User: This site mixes exposed hydrophobic side chains, charged groups and a strand with backbone hydrogen bonds to offer. How can one small protein cover the greasy parts while satisfying the polar ones? The target is an olfactomedin-like domain-containing protein from Spirurina, possibly just one domain of it, and the design is a 77-residue minibinder.

Target: NCNVTERDPWLYNRPHNYVDFASDENGLWITYIRQGSQHVTVSKIESDFYVVDTWDIYELNATDFADSFIMCGVLYAIKSGTERDTEIFFGYDLYRRKAYNISIRWYNPYRGLTMLQYNPVDERLYFFDSRRLLSVNIRTEEEEDGVTIDYSDYE

Starting binder: IYIDDDIDLIFYNDDDDDDDDDNARAFFSAMATGSSSGPRRFRSSSSDRRLNLLFLLILLLKSPEMRELYRKYQASR

In silico complex, binder last:
């Protein structure tokens, strides 16, 4: 039996936070910490609450970041919720099982991020920062999004 | 990917709060009906409605502040 102190790592280093929910184009995900572990775990859930699959992301410790979201099957981690200027520093492509070190600017205008969630319908991130609900657009690089490279050159 | 610099304030839950209640009401109505003001406005299907409802349910699960605002919204409708 693990006592309560052996479960000290909390998700997002927020006291008593063991699980987070997310949705993306594929539906419902949960992000959590397995008992006795320090790394992040993600499970995909169907509408009848059946667990479809589970990923252990050994590259990401649950207390090393402030929040996360999932978009198009990729988990993104934000470094700080209390600094105005910070970054998304980590991505994990769940379907390819591949980790990326990245650096995408993130702003907490009021230095008090407490909730973050992606809406796949409008492709916006919604976040709660010091009693304000805010949103921003997520954009892909334009040469990647909406552009199909056709290498079937005439032969 | 990148994050656009234009951060939109949807509402500020200041306890003085009549104008913010109207903005919260508009937000909840848009989510409940499947409407969106995102850059992709050509998706108008029942799957969009389901995804918006899922988004709203998760938001309410994650945030006591949003649950209180949603309760006020339901009382006003």
């Amino acid at each position: 039996n693990c006592n309560v102190t052996e479960r000290d790592p909390w998700l997002y280093n927020r006291p008593h936070n063991y699980v987070d929910f997310a949705s993306d184009e594929n539906g419902l995900w949960i992000t959590y910490i397995r008992q006795g572990s320090q790394h992040v775990t993600v499970s995909k859930i169907e509408s009848d609450f059946y667990v479809v699959d589970t990923w252990d992301i050994y590259e990401l410790n649950a207390t090393d970041f402030a929040d996360s979201f999932i978009m198009c099957g990729v988990l993104y981690a934000i470094k700080s919720g209390t600094e105005r200027d910070t970054e998304i520093f980590f991505g994990y492509d769940l379907y390819r099982r591949k980790a990326y070190n990245i650096s995408i600017r993130w702003y907490n205008p009021y230095r008090g991020l407490t909730m973050l969630q992606y809406n796949p319908v409008d492709e916006r991130l919604y976040f709660f920062d010091s009693r304000r609900l805010l949103s921003v657009n997520i954009r892909t690089e334009e040469e990647e999004d909406g552009v199909t490279i056709d290498y079937s050159d005439y032969e | 990917i990148y994050i656009d610099d234009d951060i939109d304030l949807i509402f500020y839950n200041d306890d003085d709060d009549d104008d913010d209640d109207d903005n919260a009401r508009a937000f909840f109505s848009a989510m409940a009906t499947g409407s969106s003001s995102g850059p992709r406005r050509f998706r108008s299907s029942s799957s969009d409605r389901r995804l918006n409802l899922l988004f709203l349910l998760i938001l309410l699960l994650k945030s006591p502040e949003m649950r209180e605002l949603y309760r006020k919204y339901q009382a006003s409708r």

Advisor: All structures and outcomes here come from computation, not measurement. The binder's N-terminal segment runs along target residues R131 to R139, pairing backbone with backbone, while its second helix lies across target F21, L28 and M115 to V121. Each variant is compared with the reference, meaning the best design so far.

User: What do N13T, F55Y and K62V do to the binder?

Advisor: They are predicted to impair binding severely. In the reference, binder N13 hydrogen-bonds to target R131, F55 rests on target Q117, Y118, N119 and Y126, and K62 forms a salt bridge with target D20. Valine cannot keep that bridge, but the variant has no reliable pose, so blame cannot be assigned.

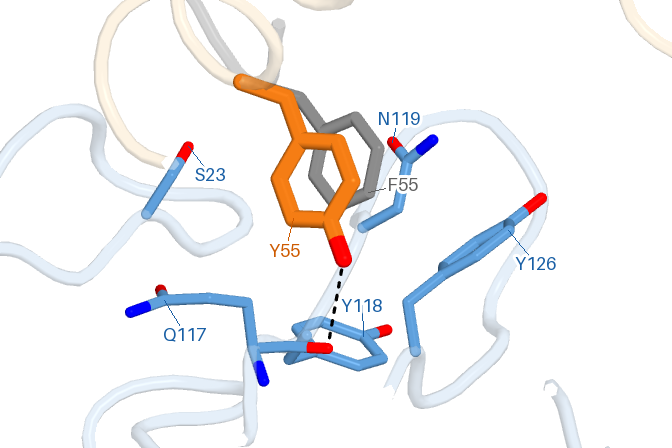
Binder F55Y, with the old side chain gray and the new one orange, beside target S23, Q117, Y118, N119 and Y126 in blue. The close-ups each come from a single predicted structure, whose polar contacts are dashed; the text follows the consensus of the predictions, so the two can differ.

User: How about Y12V, I58P and L59M?

Advisor: The modelled interface deteriorates. Binder I58 reaches target F21, S23, L28 and Q117, whereas proline keeps only F21, and binder L54 loses its contacts too. Proline, lacking a backbone NH, may distort the helix. V12 gives up target R131, while M59 stays on target M115.

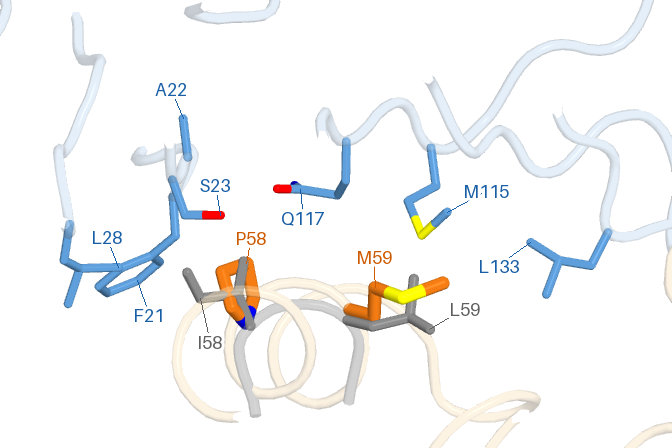
Binder I58P and L59M with target F21, A22, S23, L28, M115, Q117 and L133.

User: And R40F with F55Y?

Advisor: This pair is computed to be unfavorable. Binder R40's salt bridge to target E123 disappears, Y55 no longer meets target Y126, and binder D48 and L51 leave target V121. The added hydroxyl may shift the helix, though the lost charge could also matter.

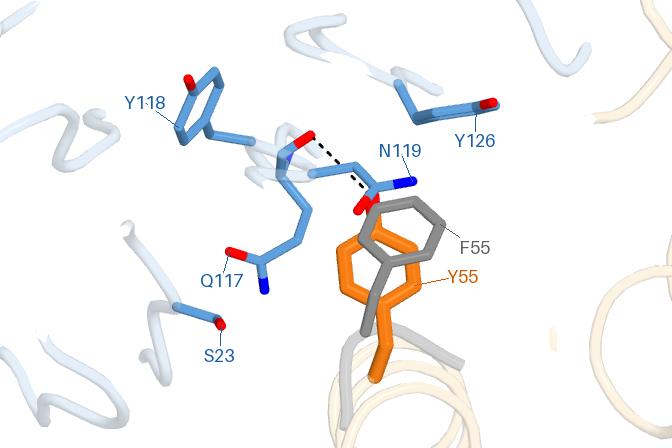
Binder F55Y among target S23, Q117, Y118, N119 and Y126.

User: What happens with Y12A and L59M?

Advisor: Predicted binding is essentially unchanged, so the reference stays. Binder A12 only grazes target R131 and R132, while M59 adds target Q117 to its M115 contact. The ring at 12 looks dispensable, unless methionine compensates.

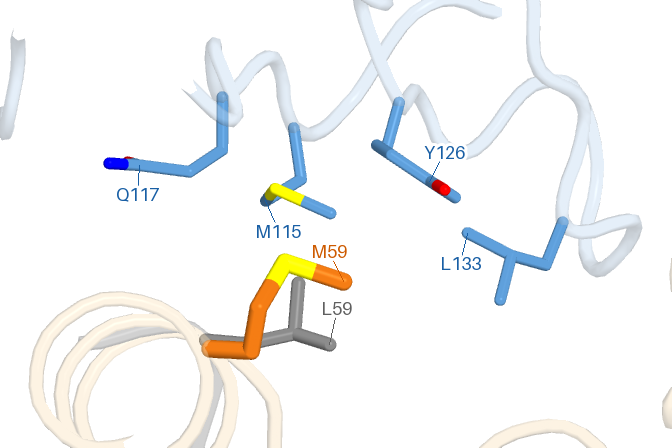
Binder L59M near target M115, Q117, Y126 and L133.

User: What about I3Y and K62R?

Advisor: They are expected to reduce affinity. Binder Y3 trades target I88 for I104 and R105, and R62 bridges to both target D20 and D67 but loses lysine's hydrogen bond to the target F21 backbone. With gains alongside losses, the contacts give no clear explanation.

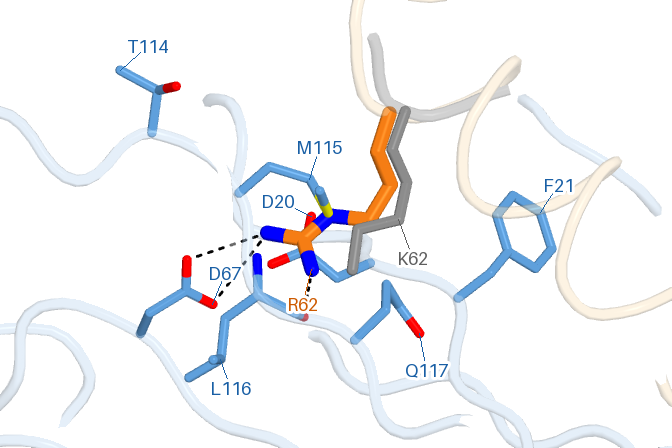
Binder K62R with target D20, F21, D67 and T114 to Q117.

User: How do R43N and F55L fare?

Advisor: The variant is less likely to bind, by the model, and its placement is uncertain. Binder R43 only brushes target P120 and V121 in the reference, so losing F55's broad aromatic face is the likelier cause.

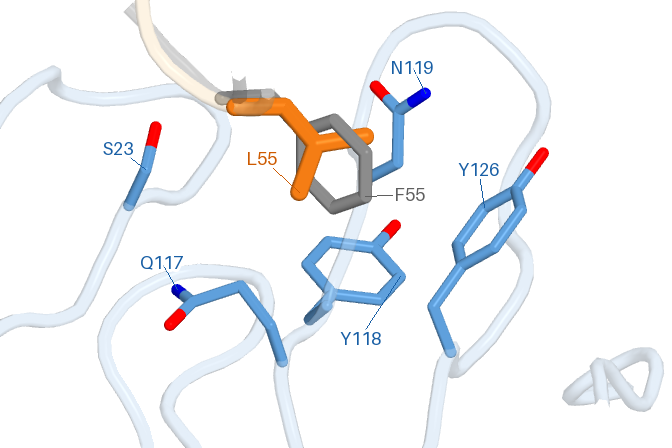
Binder F55L beside target S23, Q117, Y118, N119 and Y126.

User: Suppose the changes are I7V, D8L and K62R?

Advisor: They are predicted to impair binding, and no dependable pose emerges. Binder I7 normally lies against target Y107, P109, L134 and V136, and D8 pairs with target R124. Valine shortens that hydrophobic reach and leucine removes the charge, but neither effect is separable from K62R.

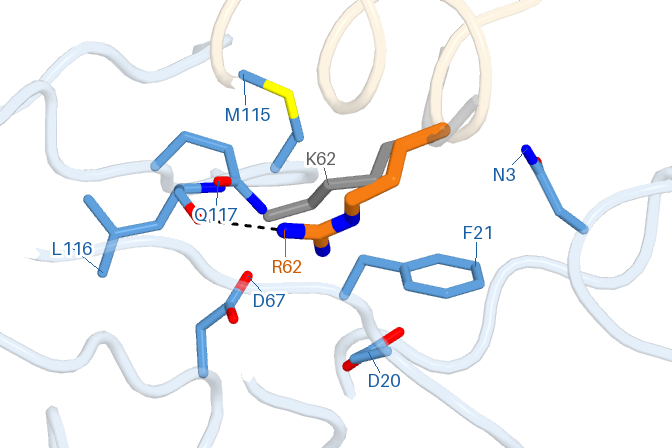
Binder K62R with target N3, D20, F21, D67 and M115 to Q117.

User: What comes of F27K, P39A and L54I?

Advisor: The combination is computed to be unfavorable. Binder F27 covers target Y126 and L133, whereas lysine finds no lasting partner. I54 keeps target L28 but loses S23 and G27, and position 39 has little contact either way. Reduced hydrophobic burial is a plausible cause.

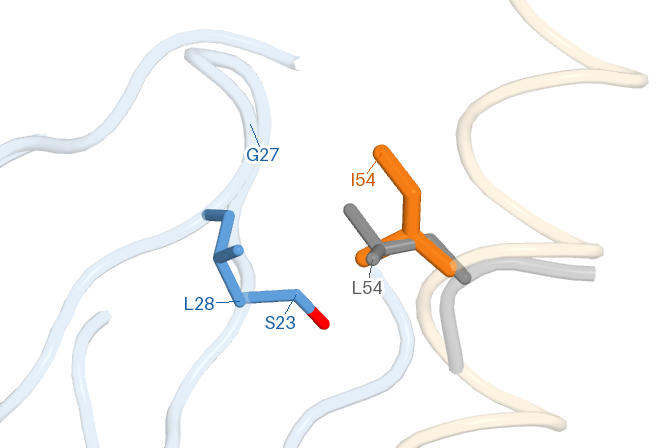
Binder L54I against target S23, G27 and L28.

User: And D15G, F42R and I58V?

Advisor: These are expected to enhance affinity, and the variant becomes the reference. Binder V58 keeps target F21 and Q117 while exchanging S23 and L28 for A22, and L59 gains a backbone hydrogen bond to target Q117. The smaller side chain may let the helix settle differently, though it is not tested alone. G15 gives up a salt bridge with target R131, and position 42 has no stable contact before or after.

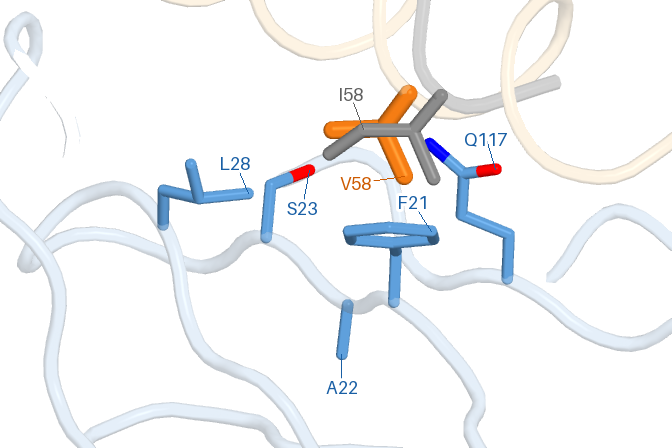
Binder I58V with target F21, A22, S23, L28 and Q117.

User: What do D6F, L51D and F55L do?

Advisor: The variant is far less likely to bind, by the model, and cannot be placed reliably. Binder D6 is peripheral, but L51 covers target P120 and V121, where a carboxylate would probably be costly to desolvate. F55L again removes the ring that meets target Y126.

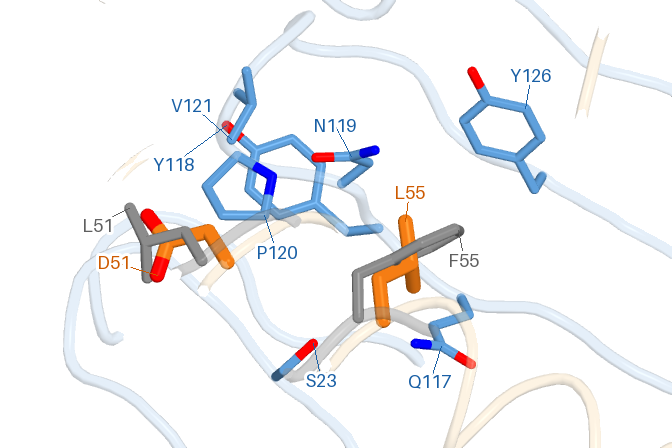
Binder F55L and L51D, overlaid on the earlier design's pose, with target S23, Q117 to V121 and Y126.

User: How about Y2I and D20V in the binder?

Advisor: They are predicted to improve binding, and both carry forward. Binder I2 keeps the backbone hydrogen bond to target R139 and touches E141 in place of E144. Binder position 20 has no persistent target contact as either residue. Some contacts vanish, including binder D4's salt bridge with target R139, so the gain lacks an evident structural explanation.

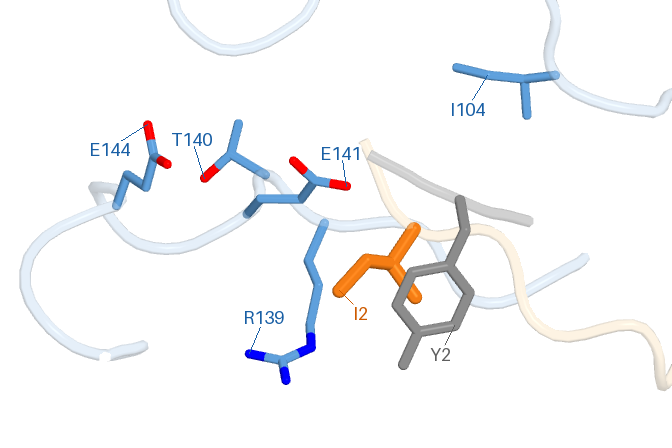
Binder Y2I near target I104, R139, T140, E141 and E144.

User: What about D4N, F11W and L51P?

Advisor: This set is computed to be strongly unfavorable. Binder N4 and W11 preserve their backbone pairing, and W11 even adds target F128, although N4 loses a hydrogen bond to target N137. P51 keeps target V121 but loses P120. These differences seem small for the penalty, which may reflect proline straining the helix.

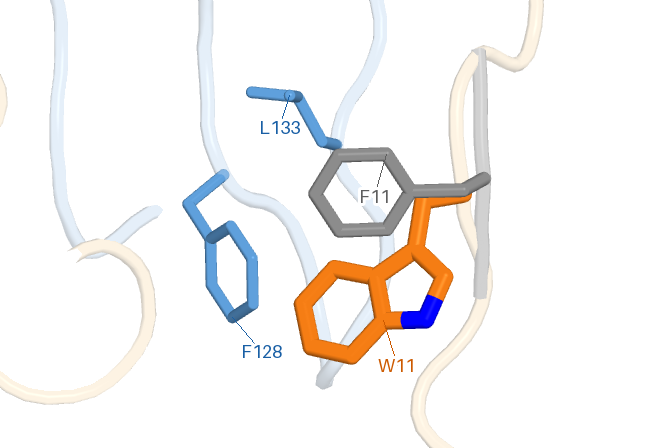
Binder F11W beside target F128 and L133.

User: And F27M, L61E and K62R?

Advisor: They are expected to reduce affinity. Binder M27 and E61 retain their predecessors' partners, but E61 sets a charge against target F21. R62 adds a bridge to target D67 while approaching the like-charged target R14, and binder F55 and L59 lose backbone hydrogen bonds to target Q117. Any of these could contribute.

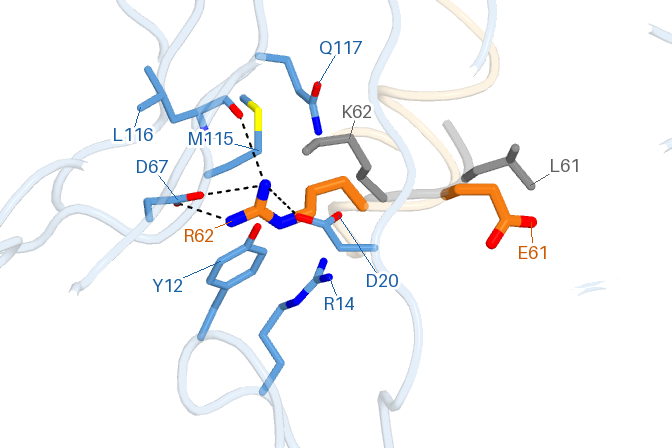
Binder K62R and L61E with target Y12, R14, D20, D67 and M115 to Q117.

User: What follows from D6H, Y12E and L59V?

Advisor: The modelled interface improves, making this the reference. Binder E12 gives up tyrosine's contact with target R131 but forms a salt bridge with R132. V59 nestles against target M115 and Q117, binder S63 and M66 gain target M115 and L133 respectively, and H6 stays peripheral. Charge pairing and repacking may both help, but neither is isolated.

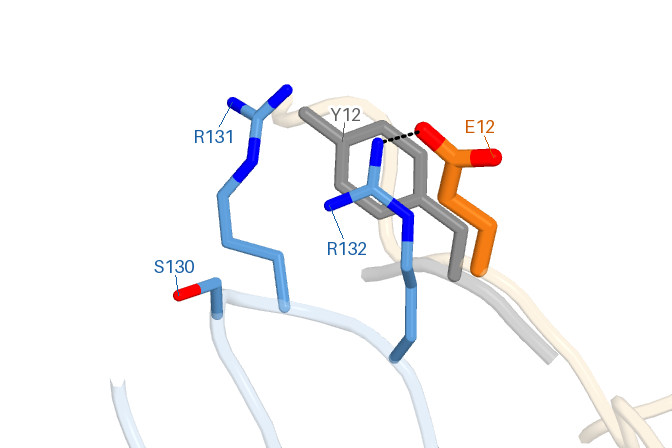
Binder Y12E with target S130, R131 and R132.

User: How do N13D, R43W and S63Y fare?

Advisor: They are predicted to impair binding greatly. Binder D13 gains a salt bridge to target R131, and W43 finds no steady partner. Y63 leaves target M115 for T114 and F128, while binder K62, E65 and M66 lose target M115, F128 and L133 respectively. The bulky tyrosine may displace its neighbors.

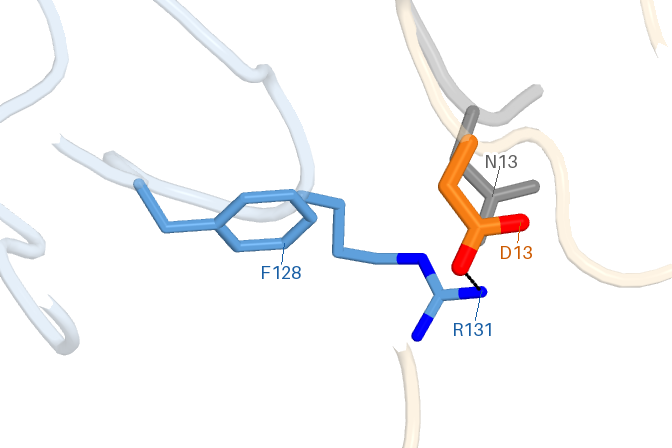
Binder N13D beside target F128 and R131.

User: What if N13D comes with M31L and L51Q?

Advisor: That is computed to be roughly neutral, and the reference stands. Binder D13 keeps the hydrogen bonds to target R131, L31 remains marginal, and Q51 holds target V121 without P120. This suggests that N13D alone does not explain the previous penalty.

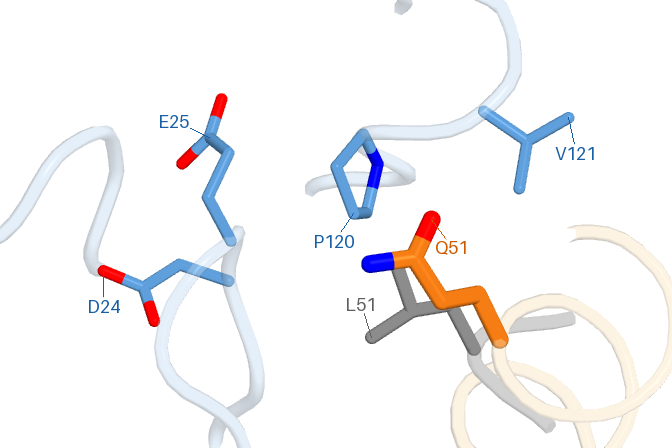
Binder L51Q with target D24, E25, P120 and V121.

User: What about I2Y, E12V and V58A?

Advisor: Expected affinity stays about level, and none is kept. Binder Y2 retains backbone pairing with target R139, V12 touches target R132 without a salt bridge, and A58 keeps target F21 and A22 but loses Q117. Barring compensation, none of the three replaced side chains seems essential, although each arrives in an improved variant.

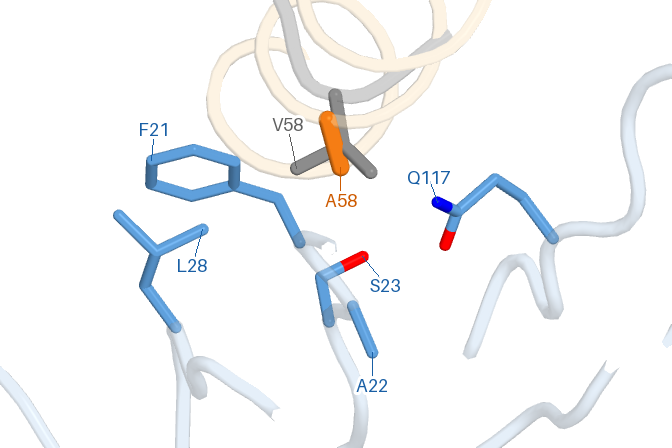
Binder V58A among target F21, A22, S23, L28 and Q117.

User: And S37P with L51Q?

Advisor: The variant is about as likely to bind, by the model, so the reference remains. Binder position 37 has no regular target contact either way, and Q51 again keeps only target V121. A neutral polar side chain appears acceptable at 51.

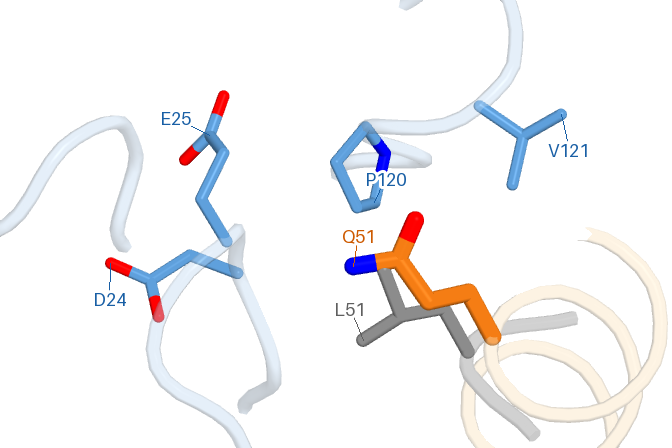
Binder L51Q near target D24, E25, P120 and V121.

User: Which design is best overall?

Advisor: The one carrying Y2I, D6H, Y12E, D15G, D20V, F42R, I58V and L59V. Together these are predicted to improve binding greatly over the start, with moderate confidence in the modelled interface.

Final binder: IIIDDHIDLIFENDGDDDDVDDNARAFFSAMATGSSSGPRRRRSSSSDRRLNLLFLLVVLLKSPEMRELYRKYQASR

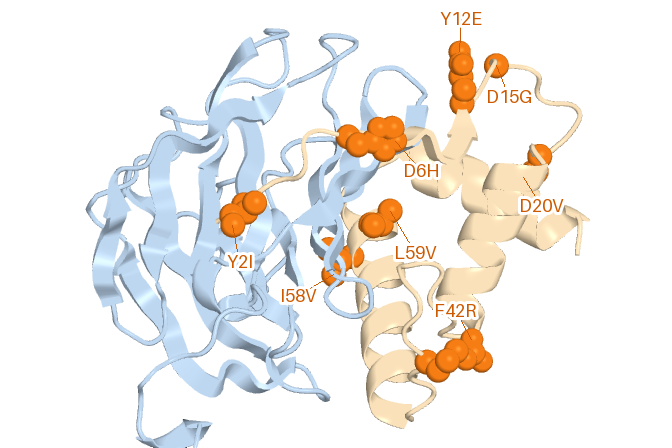
The final complex, with the target pale blue, the binder pale orange and side chains that differ from the start as orange spheres.

User: What does this target want from a binder?

Advisor: The predictions favor an extended segment that pairs with the backbone of target R131 to R139, with hydrophobic side chains at binder 1, 3, 7, 9 and 10. Acids at binder 8 and 12 complement target R124 and R132, although 12 also appears to accept small nonpolar residues.

In the binder's helices, they favor phenylalanines at 27 and 55 against target Y126, leucines at 54 and 61, compact nonpolar residues at 58 and 59, and lysine at 62 facing target D20 and D67. Position 51 takes leucine or glutamine, and the small serine at 63 suits target M115.

They disfavor binders with proline at 51 or 58, charges at 27, 51 or 61, tyrosine at 63, or the tested replacements of F55 and K62. Because every variant combines changes, these single-position preferences remain inferences.